An aspartate in a surface loop of CutA, the divalent-cation tolerance protein from Euryarchaeota, offers a binder both a negative charge and hydrogen-bonding groups. Around it lie more acidic residues and an aromatic patch. Here an 85-residue minibinder meets this site with two helices and their adjoining loops.

Target sequence: MIIVYTTFPDWESAEKVVKTLLKERLIACANLREHRAFYWWEGKIEEDKEVGAILKTREDLWEELKERIKELHPYDVPAIIRIDVDDVNEDYLKWLIEETKK

Starting binder: DEAKLSKSMRYVLWKVRRIVRAARRGEISREEAFEEIRYLARHYLRHQGRNGGPPPSAAFIRRVLELAGEVLTEEEVREIYRILQ

Folding the sequences together gives this model.
Amino acid sequence: MIIVYTTFPDWESAEKVVKTLLKERLIACANLREHRAFYWWEGKIEEDKEVGAILKTREDLWEELKERIKELHPYDVPAIIRIDVDDVNEDYLKWLIEETKK
Amino acid sequence: DEAKLSKSMRYVLWKVRRIVRAARRGEISREEAFEEIRYLARHYLRHQGRNGGPPPSAAFIRRVLELAGEVLTEEEVREIYRILQ
């Protein structure tokens, strides 16, 4: 399995995209949380609120999921980060595979 | 037309329309609408600049200001303009 991480400007866009990805069976699960984002902007450290999405899916769905997120995402240039998972408990993996069958 | 705007600019316009609609219906105050539109404009401008997205077009700015002007004061609209230019 893999984890795919991306961030959204608000709960509404995050929920809409995640529900679409679930309905399309491109992910088995999504964990959403609001976080504070800090970054340099015009010589200052600025702060925003974002909604982070931890998406869980099969490795072989990576390219399709990546392209679909690009299409659905409200940002012109979203961060879409693949995190390879070394190991996962067998029952969870079995469930994840079953929920990503189209 | 809006089809020539970037995806981020179209998303921002969609959100502004909903904020303006909510204010016109009395669901939020003018001050709340101003804070929401200001935050939205600032957030998307910074995200575009950080990630190398296209800068706000003149057409986008005009549409945001037209919508904001339906419910905000002239001073508040000028502040939104200052953020987007």

All complexes here are modeled, and the binding outcomes drawn from them are predictions rather than measurements. Each mutant carries one edit to the binder and is compared with the current lead, initially the starting design.

## Mutant 1

What does Lys15Tyr do in the binder's first helix?

It is predicted to be harmful. Lys15 forms salt bridges with target Asp10 and Glu12, and with tyrosine the binder cannot be placed confidently. This acidic pair probably needs a positive partner.

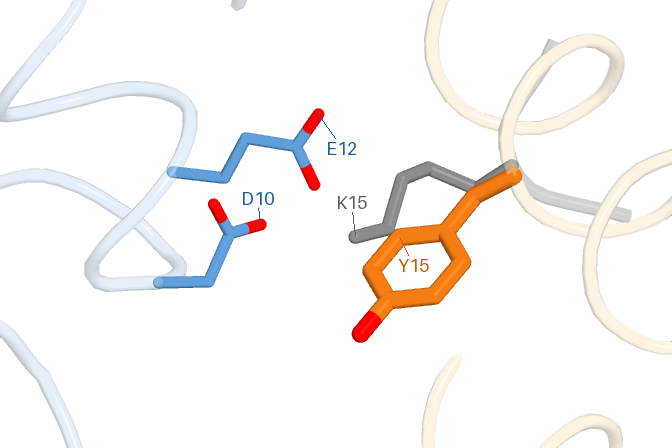
Lys15Tyr beside target Asp10 and Glu12, with the old side chain gray, the new one orange and target residues blue. Here and below, any dashes link polar atoms that lie close in one sampled model; the text follows the consensus of the predictions, so the two can differ.

## Mutant 2

How does Ser6Gln fare in the loop before that helix?

The edit is predicted to be harmful. Ser6 hydrogen-bonds to the target's loop aspartate, Asp76. Glutamine is also polar, but the mutant's pose is uncertain, suggesting that length matters here.

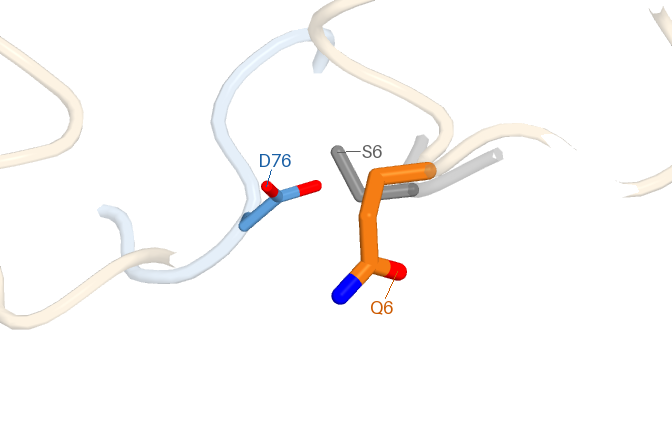
Ser6Gln next to target Asp76.

## Mutant 3

What follows from Leu45Arg in the second helix?

It is predicted to be helpful, and this mutant becomes the current lead. Both side chains only graze target Trp41. Elsewhere, binder His43 gains packing against target Pro9, while binder Gln48 loses its hydrogen bond to target Asp76. These contacts do not clearly explain the gain.

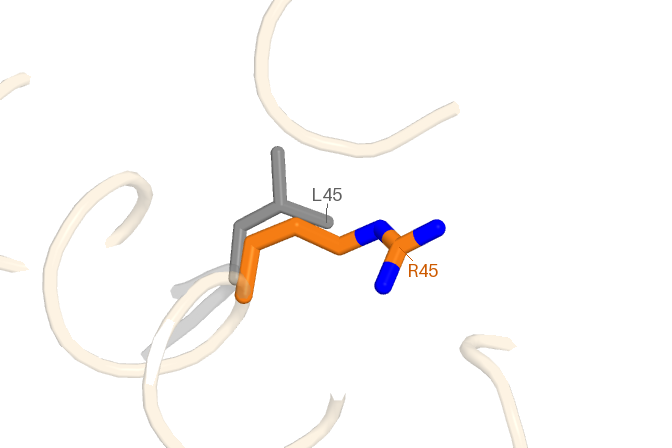
Leu45Arg, with no target residue near enough to draw.

## Mutant 4

What happens with Ser8Leu, early in the first helix?

The change is predicted to be very harmful. Ser8 hydrogen-bonds to the backbone of target Pro74 and to both backbone and side chain of Asp76. Leucine leaves no reliable pose, probably because it removes the hydroxyl and crowds the loop.

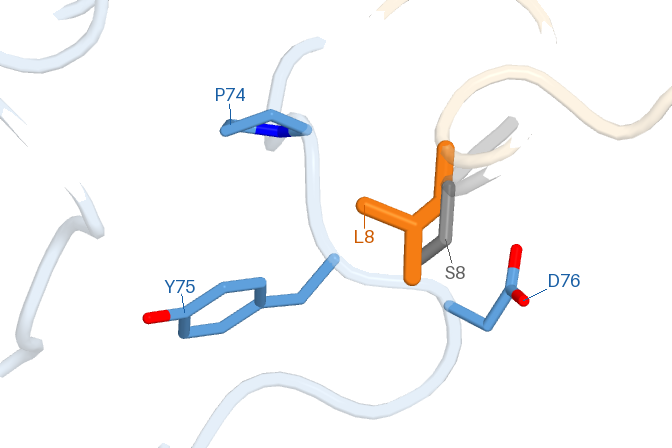
Ser8Leu laid onto the earlier pose, with target Pro74, Tyr75 and Asp76.

## Mutant 5

How does Pro54Lys affect the loop after the second helix?

Lysine is predicted to be harmful. Pro54 rests against target Asp76, which lysine hardly contacts despite its opposite charge. Binder Ser8 also loses hydrogen bonds to the backbone of target Pro74 and Asp76, so proline may steady this whole corner.

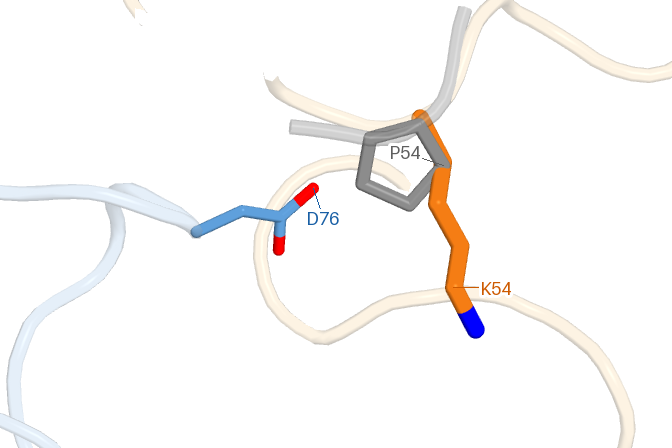
Pro54Lys beside target Asp76.

## Mutant 6

What is the effect of Arg46Leu in the second helix?

It is predicted to be harmful. Leucine keeps arginine's packing against target Tyr39, Trp41 and Glu46, but loses the salt bridge to Glu46. Binder Arg42 picks up a bridge to that glutamate, while binder Arg50 leaves target Trp41. Packing alone seems insufficient at position 46.

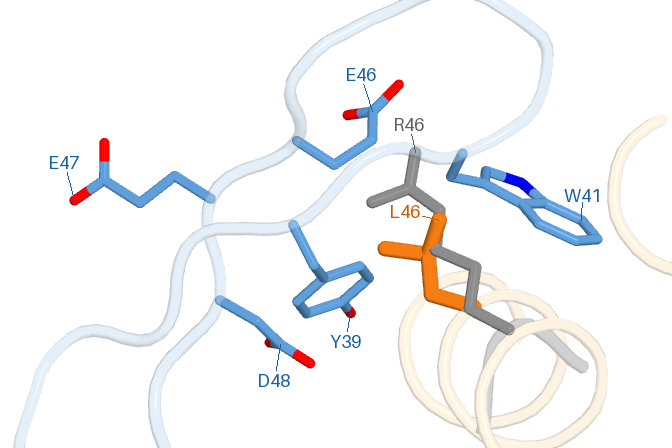
Arg46Leu among target Tyr39, Trp41 and Glu46.

## Mutant 7

Where does Lys7Thr, at the start of the first helix, leave the design?

Threonine is predicted to be harmful. Lys7 hydrogen-bonds to the backbone of target Lys70, His73 and Tyr75. Threonine keeps the main-chain bond to target Asp76 and lies against Pro74, but appears too short to reach the groups that lysine's amine engages.

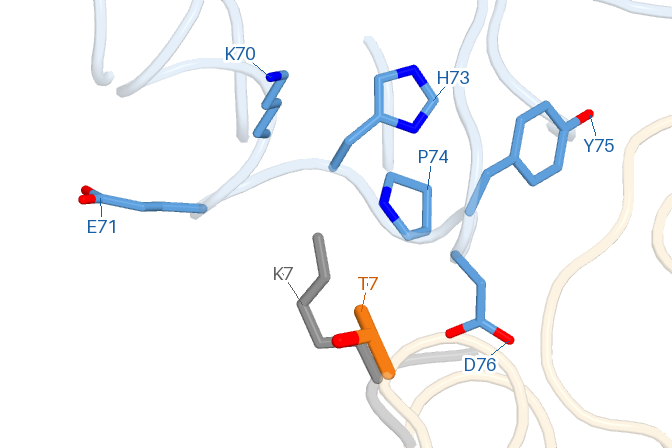
Lys7Thr with target Lys70, His73, Pro74, Tyr75 and Asp76.

## Mutant 8

What comes of Asn51Pro, late in the second helix?

This edit is predicted to be severely harmful. Asn51 packs against target Val77 and hydrogen-bonds to its backbone, whereas proline scarcely reaches it. Binder Arg46 also loses its contacts with target Trp41 and Glu46. Lacking a backbone amide hydrogen, proline may distort the helix.

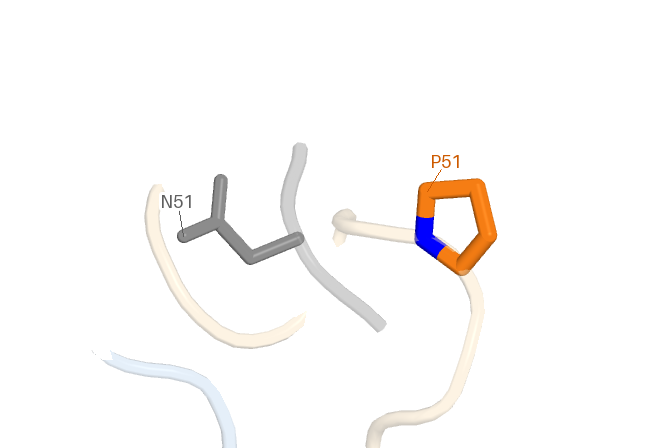
Asn51Pro with the old binder laid onto the new pose and no target residue close enough to show.

## Mutant 9

How does Arg46Phe fare against the target's aromatic patch?

Phenylalanine is predicted to be harmful. It still lies against target Tyr39 and Trp41 but gives up Glu46, and binder Arg50 loses both rings. Together with the leucine mutant, this suggests that position 46 needs charge as well as packing.

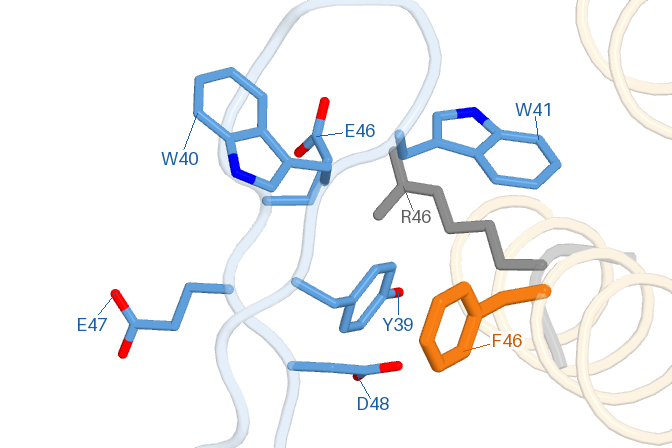
Arg46Phe near target Tyr39, Trp41 and Glu46.

## Mutant 10

What does Arg45Met do at the interface's edge?

It is predicted to be harmful. Methionine, like arginine, only brushes target Trp41. Binder Gln48 regains its bond to target Asp76, but binder Ser8 loses hydrogen bonds to that loop. Direct contacts explain little, though arginine may beat both leucine and methionine through longer-range attraction to the acidic site.

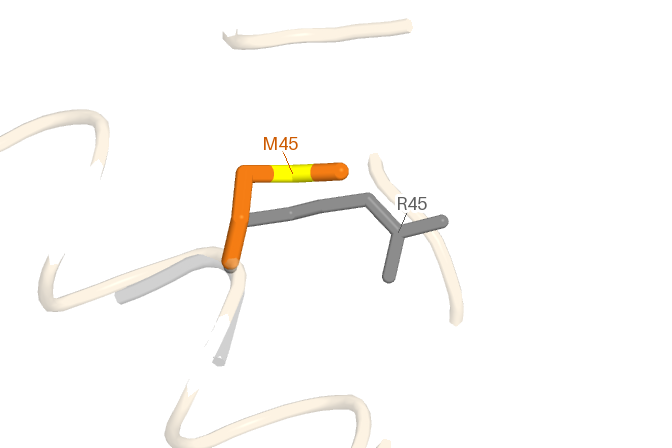
Arg45Met, with no target residue within drawing range.

## Mutant 11

How does the second helix respond to Arg50Gln?

The swap is predicted to be very harmful. Arg50 lies against target Tyr39 and Trp41, and glutamine yields no dependable arrangement of the complex. Arginine's flat, positive tip suits aromatic rings, and a shorter neutral amide probably cannot substitute.

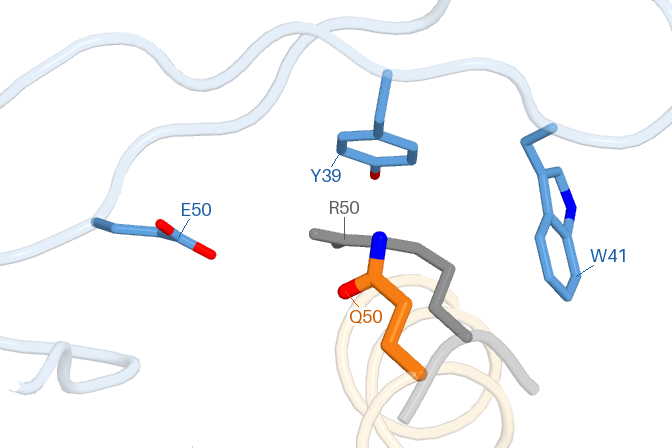
Arg50Gln laid onto the earlier pose, with target Tyr39, Trp41 and Glu50.

## Mutant 12

What happens when Pro54His puts a different ring in the binder's loop?

Histidine is predicted to be harmful. Packing against target Asp76 gives way to a backbone hydrogen bond, and binder Ser8 loses the same bonds as with Pro54Lys. The repetition supports a role for proline's rigidity.

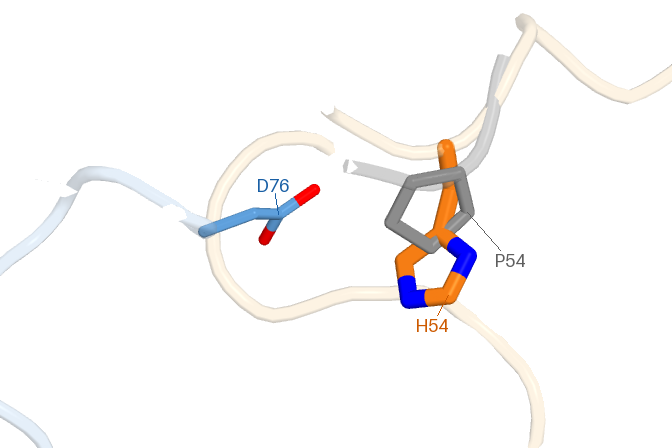
Pro54His next to target Asp76.

## Mutant 13

What is the result of Tyr11Asn in the first helix?

It is predicted to be harmful. Tyr11 hydrogen-bonds to target Asp10 and packs against Asp10, Ser13 and Pro74. Asparagine retains only a faint touch on Pro74, apparently too small to span this surface.

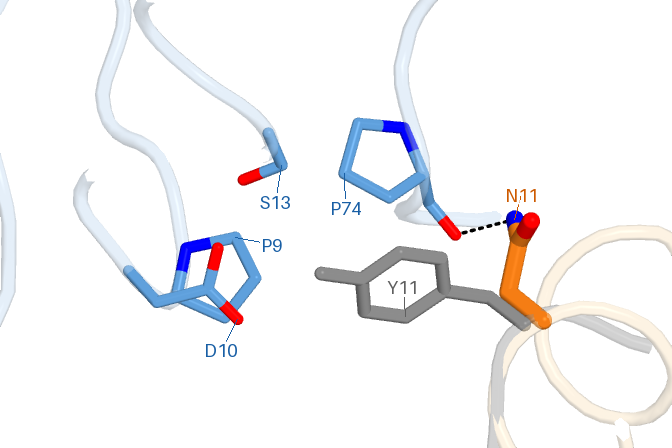
Tyr11Asn with target Pro9, Asp10, Ser13 and Pro74.

## Mutant 14

How does Ser8Arg fare beside target Asp76?

Arginine is predicted to be very harmful. Serine's hydrogen bonds to target Pro74 and Asp76 give way to an uncertain pose. Since leucine fares similarly, limited room probably outweighs any charge attraction.

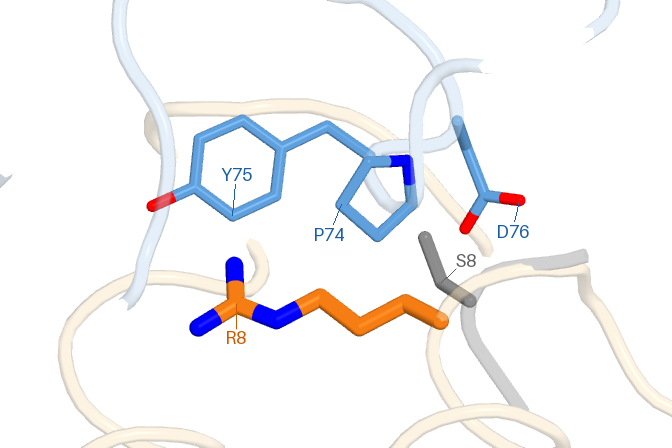
Ser8Arg laid onto the earlier pose, with target Pro74, Tyr75 and Asp76.

## Mutant 15

What does His43Tyr change in the second helix?

The edit is predicted to be harmful. Both residues pack against target Pro9, Asp48 and Tyr75 and hydrogen-bond to Tyr75. Tyrosine trades the bond to Asp48 for bonding and packing with target Glu50, while binder Arg50 loses target Trp41. The larger ring may unsettle its neighbors.

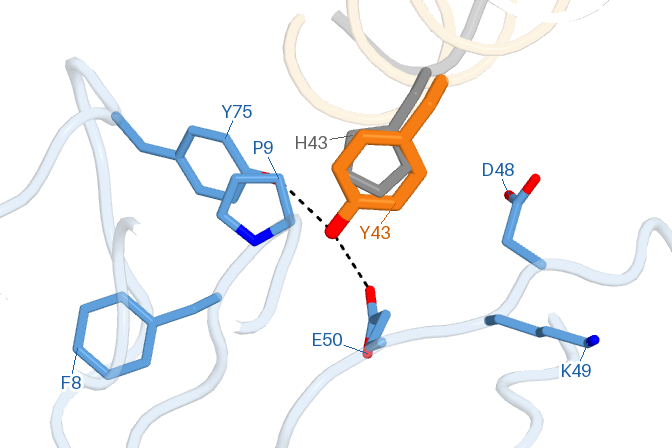
His43Tyr among target Pro9, Asp48, Glu50 and Tyr75.

## Mutant 16

What follows from Gly53Ile in the loop after the second helix?

It is predicted to be severely harmful. Gly53 makes only glancing contact with target Asp76 and Val77, yet the mutant cannot be positioned reliably. The loop may need glycine's small size or its unusual backbone angles.

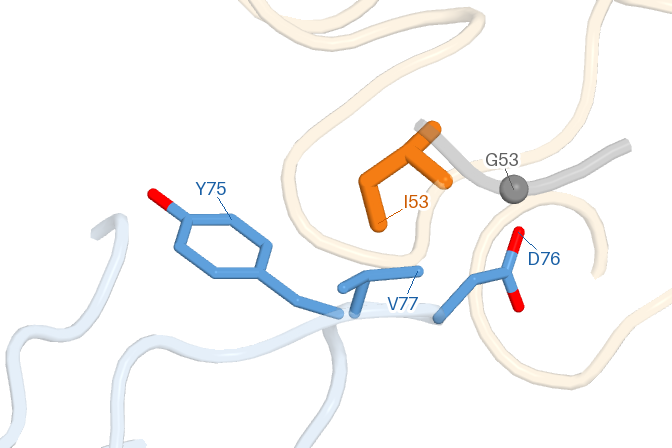
Gly53Ile laid onto the earlier pose, with target Tyr75, Asp76 and Val77.

## Mutant 17

How does Asn51His fare opposite target Val77?

Histidine is predicted to be helpful and joins Arg45 in the current lead. It keeps the packing against Val77 but drops asparagine's hydrogen bond to the target backbone. That bond therefore seems dispensable, although the contacts leave the improvement unexplained.

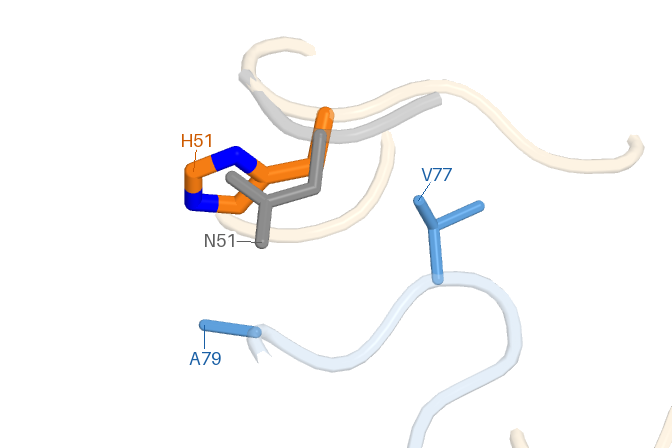
Asn51His beside target Val77 and Ala79.

## Mutant 18

What is the effect of Ser6Arg next to target Asp76?

It is predicted to be very harmful. Serine hydrogen-bonds to Asp76, whereas arginine leaves the binder's placement in doubt. As with glutamine, a long side chain seems a poor fit for this close contact.

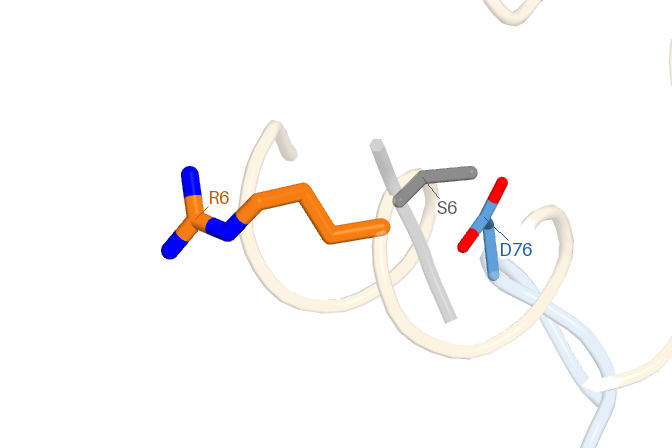
Ser6Arg laid onto the earlier pose, with target Asp76.

## Mutant 19

What does Trp14Tyr do in the first helix?

Tyrosine is predicted to be helpful and is carried into the current lead. It preserves tryptophan's packing against target Glu12 and adds a hydrogen bond to it, a plausible source of the gain. Meanwhile, binder Tyr39 replaces binder His43 in packing against target Asp48.

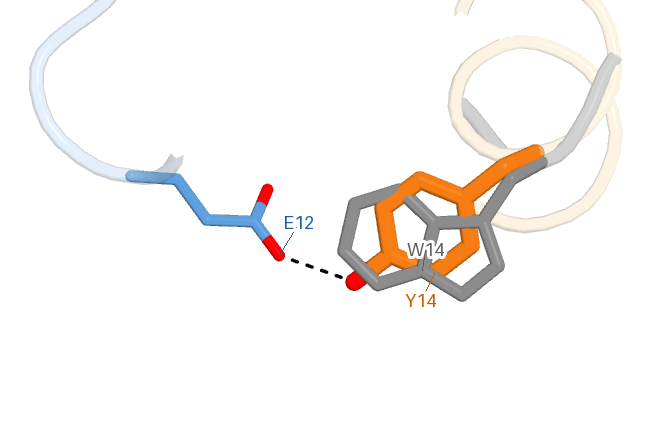
Trp14Tyr beside target Glu12.

## What the predictions favor

The best design is Trp14Tyr + Leu45Arg + Asn51His, predicted to bind far better than the start, with a confidently modeled interface.

Its sequence: DEAKLSKSMRYVLYKVRRIVRAARRGEISREEAFEEIRYLARHYRRHQGRHGGPPPSAAFIRRVLELAGEVLTEEEVREIYRILQ

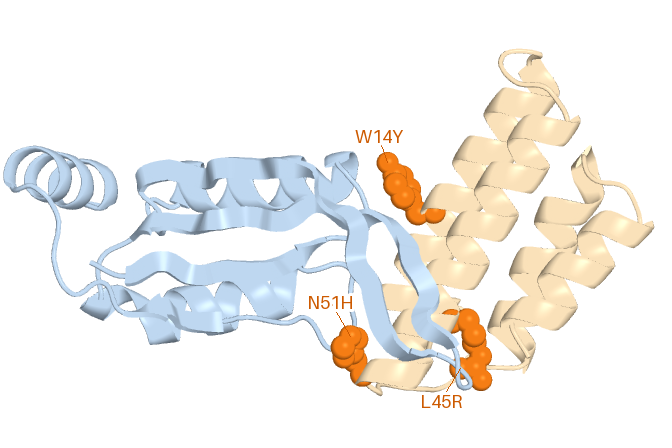
The final complex, with the target pale blue, the binder pale orange and side chains that differ from the start as orange spheres.

Around the target's Asp76 loop, the predictions favor small hydrogen-bonding serines at binder positions 6 and 8, a long lysine at 7, glycine at 53 and proline at 54. Histidine at binder position 51 suits the neighboring target Val77.

Facing target Asp10 and Glu12, they favor tyrosines that both pack and hydrogen-bond at binder positions 11 and 14, with a positive charge at 15. Across target Tyr39, Trp41 and Glu46, they favor binder arginines at 46 and 50, plus another at the edge at 45. Binder His43 is preferred to tyrosine between target Asp48 and Tyr75.

The largest predicted losses come from bulk at binder positions 6, 8 or 53, proline at 51, and glutamine at 50. Although the site is acidic, the predictions reward positive charge only in particular places, and disfavor it at 6, 8 and 54.